Researcher: The target is an OB-fold nucleic acid binding domain-containing protein from Enterobacteriaceae, possibly just one domain of it. The site spans a strand, the loop after it and a nearby helical stretch.

Target sequence: RYEDRTQLYKIGDLLPAIYATVEGEVLNCNISFGGRRMMTCQISDGTGILTMRFFNFNAAMKNSLATGRRVTAYGEIKRGNHGAEIIH

Starting 78-residue minibinder: DDEYEANFDQRDYPVKFKDNIYYGVITLKVTRIKDGKSTTLHLLLLFNEDGDVLRFFAEGEDDEFTKEIIEELKKILQ

Predicted structure:
Amino acid sequence: RYEDRTQLYKIGDLLPAIYATVEGEVLNCNISFGGRRMMTCQISDGTGILTMRFFNFNAAMKNSLATGRRVTAYGEIKRGNHGAEIIH
Amino acid sequence: DDEYEANFDQRDYPVKFKDNIYYGVITLKVTRIKDGKSTTLHLLLLFNEDGDVLRFFAEGEDDEFTKEIIEELKKILQ
């Protein structure tokens, strides 16, 4: 697995099964807990919406608190219910 | 077992508090899935330069549902 964080992709250009770095603004975040624990954040760069999905809340909370509403994300692009997503 | 869903907005983060300590403010609207009962909480989080949460403080309605939510959040954040 080769990491290339020097090239930013537009969210609207993302295709499943590629690894991409994107930059965007956090639009909203949702968590579920009590039973199954999961957190999602939607980010946008104006060309589309990417969903970041976390099953580890420490990582999700750290990510949410460190970014000042603008984030850079890297990972394998997958197709989710709401379009492209990265699962962490 | 009850399930909950929360939407949150990050308001003030990170803000330098002192030395290597920062704080952030989050507003959470929490909904219990089974019946849709909801409450709103405001959280103040203290964290270090590495992003580890050191403490949190929660403020919300003084009722049993809100207390239930705070206890569940302690399980997640501690």
């Amino acid at each position: 697995r080769y990491e290339d964080r020097t090239q930013l992709y537009k969210i609207g250009d993302l295709l499943p099964a590629i690894y991409a770095t994107v930059e965007g603004e956090v639009l909203n975040c949702n968590i579920s807990f009590g039973g199954r624990r999961m957190m999602t954040c939607q980010i946008s760069d104006g060309t589309g919406i990417l969903t970041m999905r976390f099953f580890n809340f420490n990582a999700a909370m750290k990510n949410s608190l460190a970014t000042g509403r603008r984030v850079t994300a890297y990972g394998e692009i997958k197709r989710g219910n709401h379009g492209a997503e990265i699962i962490h | 077992d009850d399930e909950y869903e929360a939407n949150f907005d990050q308001r003030d983060y990170p803000v330098k508090f002192k030395d290597n300590i920062y704080y952030g403010v989050i507003t959470l609207k929490v909904t219990r899935i089974k019946d849709g009962k909801s409450t709103t909480l405001h959280l103040l989080l203290l964290f270090n330069e590495d992003g580890d949460v050191l403490r949190f403080f929660a403020e919300g309605e003084d009722d049993e549902f809100t207390k239930e939510i705070i206890e569940e959040l302690k399980k997640i954040l501690q």

How do they meet?

Modeller: All structures and binding outcomes here come from computation, not experiment. The binder's first strand pairs with the target's strand from Cys29 to Phe33, while the binder's helix rests against target Phe33 and Phe57.

Researcher: The first step is D9E/Q10E/L45K. On the binder, Asp9 has no stable contact, Gln10 grazes target Ser64, Leu65 and Arg69, and Leu45 packs against target Leu65. What happens?

Modeller: Predicted binding is much weaker, and no reliable complex emerges. Putting a charge against Leu65 may be costly, but the changes cannot be separated.

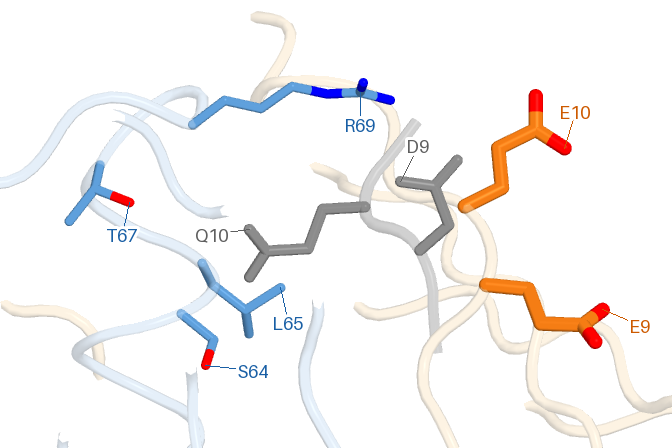
Q10E and D9E overlaid on the earlier pose near target Ser64, Leu65, Thr67 and Arg69, with old side chains gray, new ones orange and target residues blue. Each close-up shows one of several predicted models, with close polar atoms joined by dashes; only those that persist from model to model count as bonds in the text.

Researcher: What about E3T/L45R/L73K? Glu3 touches target Gly35, Leu45 meets Leu65, and Leu73 lies against Phe33.

Modeller: Again predicted binding is far weaker, with no dependable pose. Both leucines become charged beside hydrophobic target residues, a plausible but unisolated cause.

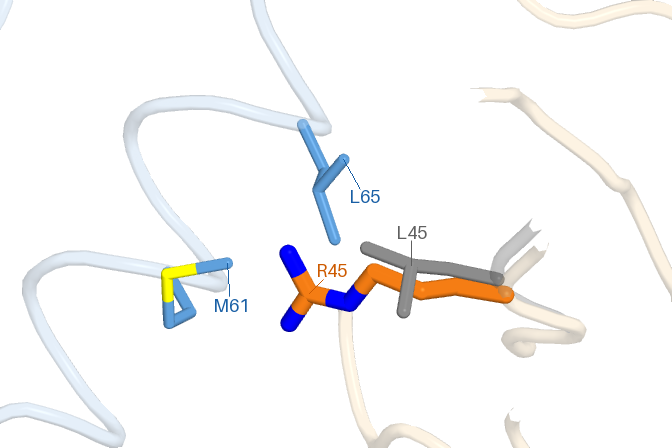
L45R overlaid on the earlier pose, beside target Met61 and Leu65.

Researcher: And D52N, at a binder loop residue with no lasting target contact?

Modeller: Predicted binding is stronger, making this the current lead. Asn52 hydrogen-bonds to target Asn58, perhaps because an amide can donate a hydrogen bond where aspartate only accepts. Elsewhere, binder Gln10 engages target Asn63 and Leu65, and binder Tyr13 reaches Met61.

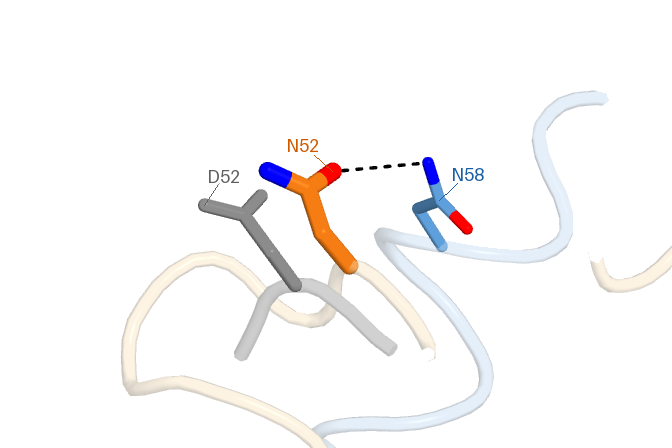
D52N beside target Asn58, with the old binder overlaid on the new pose.

Researcher: Next is E5D/E72I/K75T. Glu5 brushes the target strand, while in the binder's helix Glu72 packs against target Phe33 and Lys75 has a backbone hydrogen bond to Arg37.

Modeller: The prediction is for much weaker binding, without a trustworthy pose. Two β-branched residues could unsettle the helix, though that is only an inference.

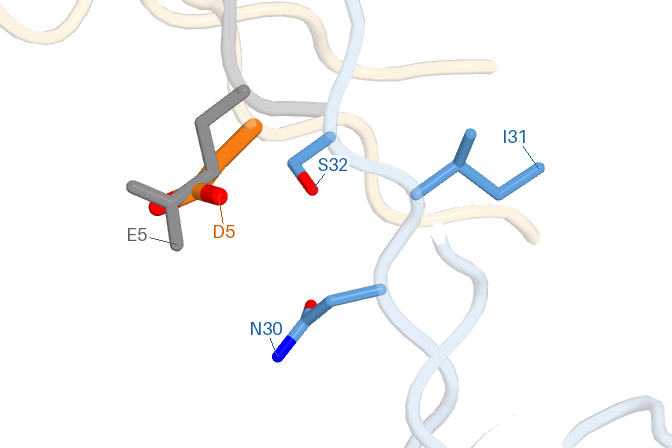
E5D beside target Asn30, Ile31 and Ser32.

Researcher: How about Q10M/I26A/L77F? Gln10 hydrogen-bonds to the backbone of target Asn63 and Leu65, Ile26 skims Met61, and Leu77 has no persistent contact.

Modeller: This gives stronger predicted binding and becomes the current lead. Phe77 packs against target Phe57, Met10 touches the target only lightly, and Ala26 makes no lasting contact. Binder Leu28 and Phe47 gain target Ile31 and Met61, respectively. Better hydrophobic packing may outweigh the lost hydrogen bonds, but no single change can take the credit.

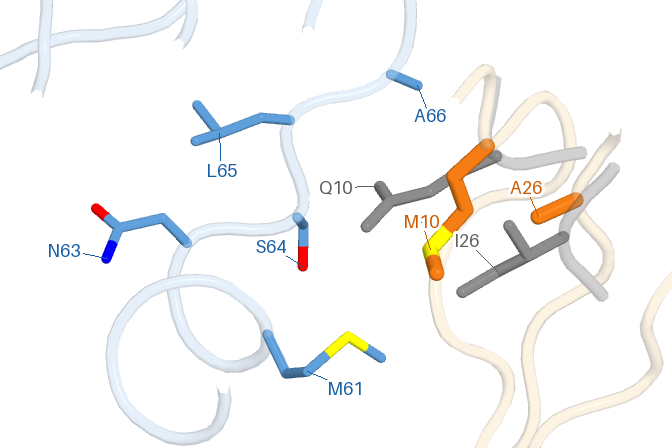
Q10M and I26A near target Met61, Asn63, Leu65 and Ala66.

Researcher: What does E72D do alone? Glu72 sits against target Phe33.

Modeller: Predicted binding becomes much weaker. Asp72 still touches Phe33, and binder Leu73 joins it, but the binder's first strand loses contacts with target Ile31, Gly34 and Thr67. Aspartate is shorter and less suited to helices, which might shift the fit; the local contacts do not explain so large a drop.

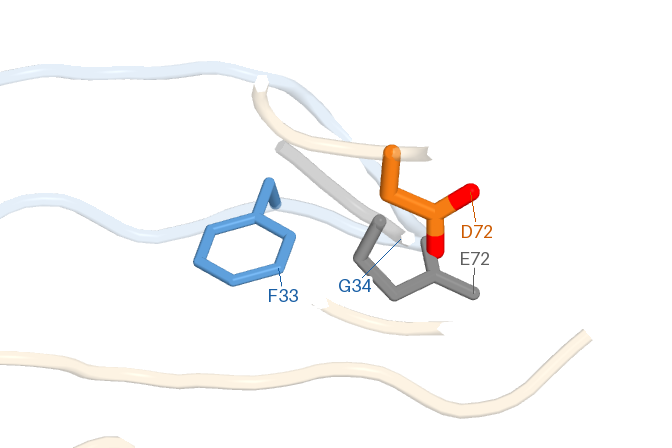
E72D beside target Phe33 and Gly34.

Researcher: Then E5Q, where Glu5 only grazes target Ile31 and Ser32?

Modeller: Predicted binding is essentially unchanged. Gln5 also stays at the margin, suggesting the charge matters little here.

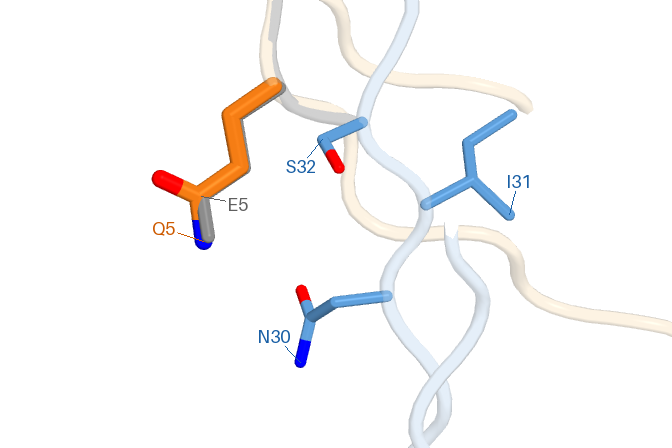
E5Q beside target Asn30, Ile31 and Ser32.

Researcher: And D2N? Asp2 lightly touches the target from Phe33 to Gly35.

Modeller: It leaves predicted binding about the same, so it is not kept. Asn2 hydrogen-bonds to target Ser32 and the backbone of Gly35 and Arg36, and binder Glu3 pairs with Phe33. Such exposed bonds may merely replace bonds to water.

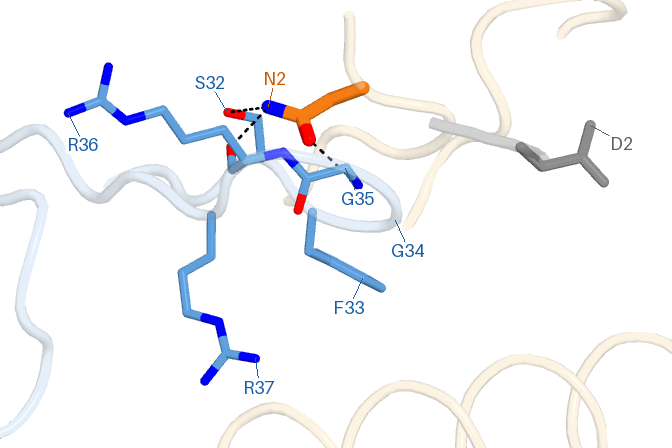
D2N near target Ser32, Phe33, Gly35 and Arg36, with the old binder overlaid on the new pose.

Researcher: What about I76F? Ile76 packs against target Phe33 and Phe57.

Modeller: Predicted binding holds level, and the current lead stays. Phe76 additionally reaches target Ile31 and Arg37, but binder Leu28 loses Ile31 and Lys75 loses its bond to Arg37. The ring seems to take over its neighbours' contacts.

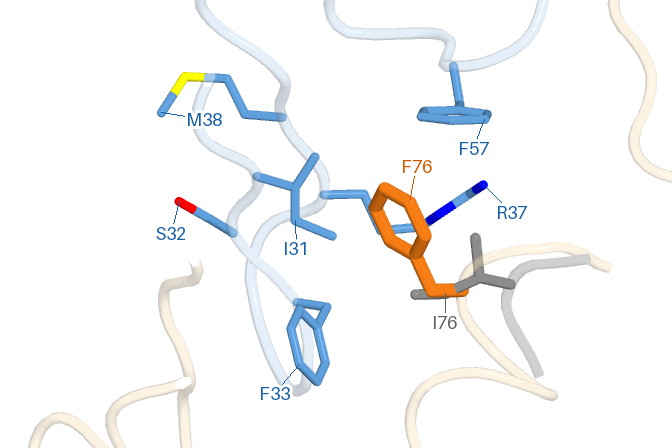
I76F among target Ile31, Phe33, Arg37 and Phe57.

Researcher: Now E3M/A6L/F47A. Glu3 brushes target Phe33 and Gly35, Ala6 pairs with and packs against Ile31, and Phe47 touches Met61.

Modeller: Far weaker binding is predicted, with no credible pose. Leucine might crowd the paired strands, or removing Phe47's ring might leave a cavity.

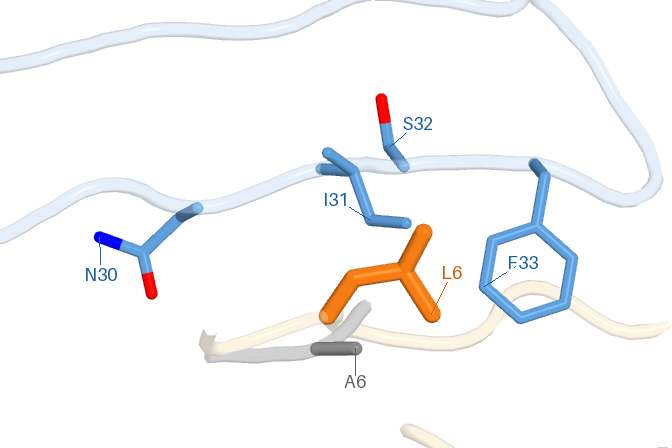
A6L overlaid on the earlier pose, along target Asn30 to Phe33.

Researcher: And E3K/F47L/I76F? Again Glu3 is marginal, Phe47 meets target Met61, and Ile76 meets Phe33 and Phe57.

Modeller: Predicted binding is weaker. Lys3 pairs with target Phe33 and Phe76 spreads as before, but Leu47 loses Met61. Since I76F alone is neutral, suspicion falls on the smaller residue at 47 or the charge reversal at 3.

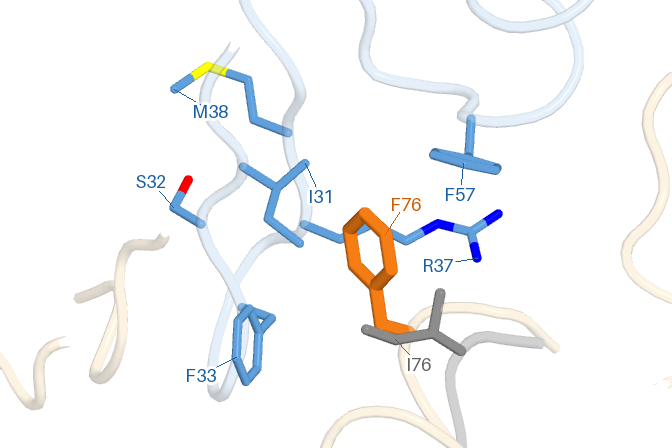
I76F beside target Ile31, Phe33, Arg37 and Phe57.

Researcher: What about E49V, in a binder loop where Glu49 just reaches target Lys62?

Modeller: Predicted binding is much weaker, and the pose becomes unreliable. So slight a contact hardly explains that. Valine may distort the loop or remove a useful charge attraction.

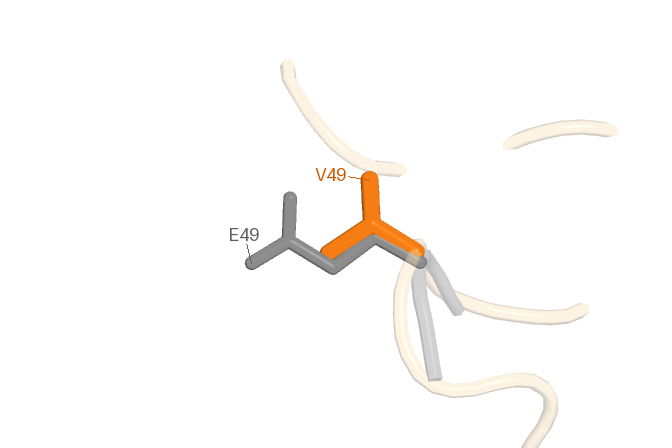
E49V overlaid on the earlier pose, with no target residue close enough to draw.

Researcher: Next, D2F/N7S/F8R. Asp2 grazes the target loop, Asn7 and Phe8 hydrogen-bond to target Cys29's backbone, and Phe8 packs against Ile31 and Met39.

Modeller: The result is far weaker predicted binding and no convincing complex. Arginine among those hydrophobic side chains is a likely culprit, though the other changes may contribute.

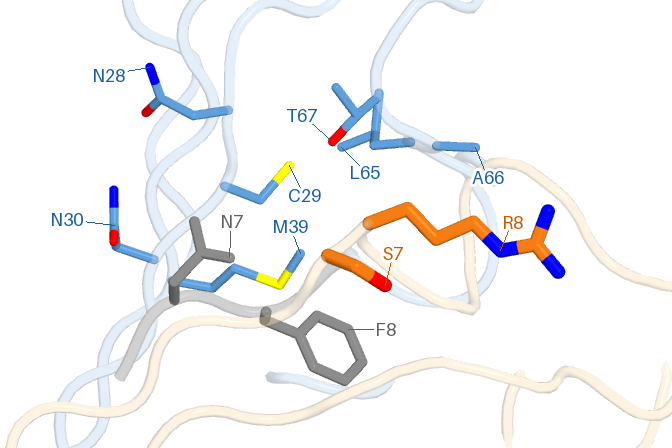
F8R and N7S overlaid on the earlier pose, near target Cys29, Asn30 and Met39.

Researcher: How does D2E/M10L/I76Y fare? Asp2 and Met10 touch the target only lightly, and Ile76 lies against its Phe33 and Phe57.

Modeller: Predicted binding shows no real change. Glu2 forms a backbone bond with target Gly35, and Leu10 forms one with Thr67 while packing against Met61. Tyr76 resembles Phe76, adding a bond to Met38's backbone. Binder Leu28 again loses Ile31, so gains and losses may cancel.

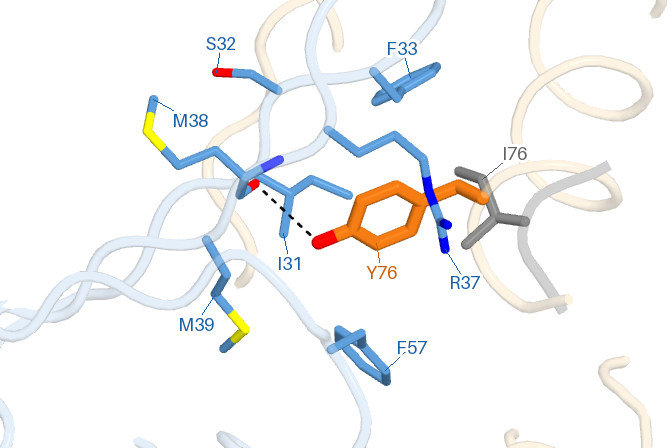
I76Y among target Ile31, Phe33, Arg37, Met38 and Phe57.

Researcher: And Y13D? Tyr13, in a binder loop, packs against target Ala66.

Modeller: Binding is predicted to stay about the same. Asp13 forms a salt bridge with target Arg69, apparently an even trade for the packing.

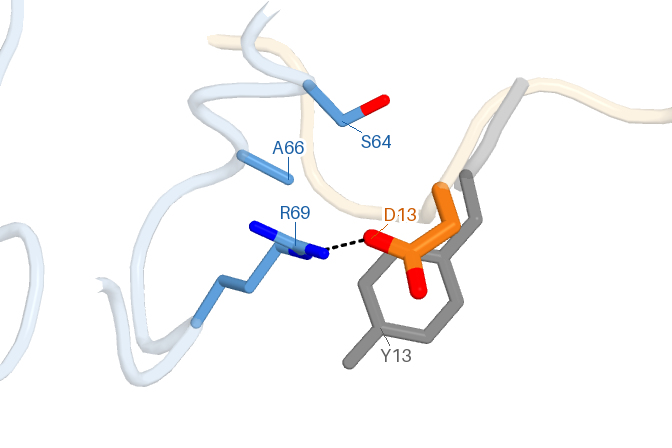
Y13D near target Ser64, Ala66 and Arg69.

Researcher: What about D2N/F8I/I76F? Asp2 skims the target loop, Phe8 pairs with target Cys29 and touches Ile31 and Met39, and Ile76 meets Phe33 and Phe57.

Modeller: Predicted binding is stronger, and this becomes the current lead. Ile8 keeps the backbone pairing and packs against target Cys29, Asn30 and Phe57. Asn2 holds the loop, Phe76 adds Ile31 and Arg37, and binder Tyr13 bonds to the backbone of Ser64 and Leu65. D2N and I76F are each neutral alone, pointing to F8I or the combination. Isoleucine suits strands and may leave room for Phe76.

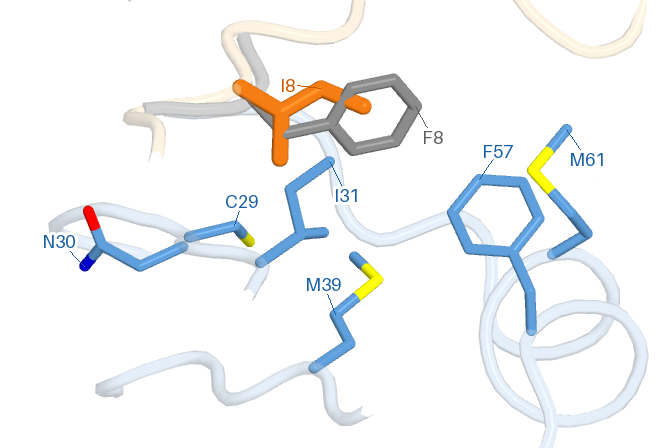
F8I among target Cys29, Asn30, Ile31, Met39 and Phe57.

Researcher: Then E5N/I8V/E72D? Glu5 brushes the target strand, Ile8 packs against Cys29, Asn30 and Phe57, and Glu72 touches Phe33.

Modeller: Weaker binding is predicted. Asn5 bonds to target Ser32, but Val8 touches Ile31 instead of Phe57, and binder Asn2 loses much of its hold. Asp72 keeps Phe33, yet E72D is harmful alone, so valine need not be responsible.

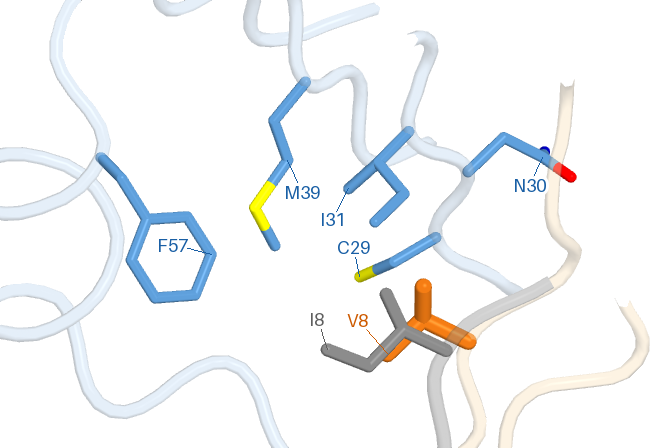
I8V near target Cys29, Asn30, Ile31 and Phe57.

Researcher: And E3K/Y13D/E72D? Glu3 pairs with target Phe33, Glu72 packs against it, and Tyr13 now touches Met61, Ser64 to Ala66, and Arg69.

Modeller: Predicted binding is weaker here too. Lys3 and Asp72 keep Phe33 and add Gly34, while Asp13 trades the ring's broad contacts for the Arg69 salt bridge. The binder's first strand loses contacts much as with E72D alone, which may account for the decline.

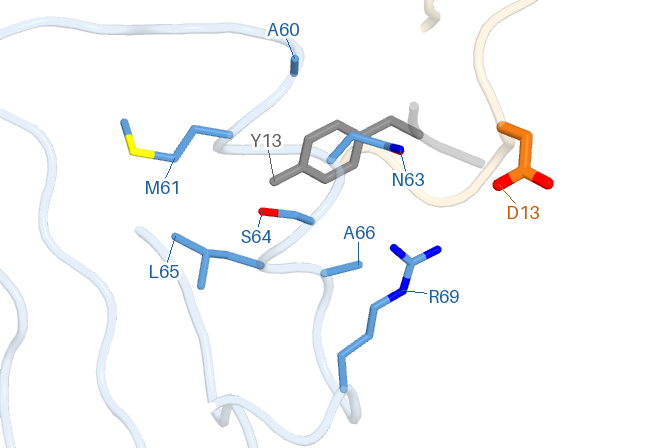
Y13D near target Met61, Ser64, Leu65, Ala66 and Arg69.

Researcher: Which design is best overall?

Modeller: The one carrying D2N/F8I/Q10M/I26A/D52N/I76F/L77F. Its predicted binding is much stronger than the starting design's, and its interface is confidently modelled, although the bond from Asn52 to target Asn58 no longer features.

Final sequence: DNEYEANIDMRDYPVKFKDNIYYGVATLKVTRIKDGKSTTLHLLLLFNEDGNVLRFFAEGEDDEFTKEIIEELKKFFQ

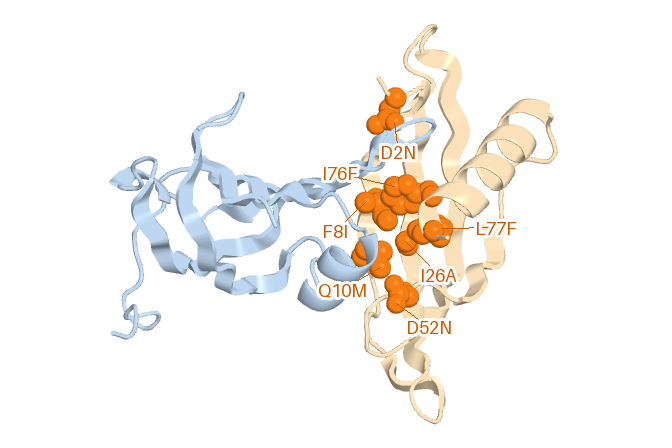
The final complex, with the target pale blue, the binder pale orange and changed side chains as orange spheres.

Researcher: So what does this target want from a binder?

Modeller: The predictions favor a strand pairing with target Cys29, Ile31 and Phe33, here through binder Ile8, Ala6, Tyr4 and Glu3, with a hydrophobic side chain at 8. They favor hydrophobic cover for target Phe33 and Phe57, supplied by binder Val30, Val53, Ile69, Leu73, Phe76 and Phe77, and for target Met61, supplied by Met10, Tyr13 and Phe47.

On the binder's polar positions, they prefer asparagine to aspartate at 52 and glutamate at 49 and 72, where E49V and E72D each cost heavily alone. Evidence from combined changes also argues against charges at 8, 45 and 73, or shrinking Phe47. Extra hydrogen bonds or salt bridges at the rim bring no predicted gain by themselves.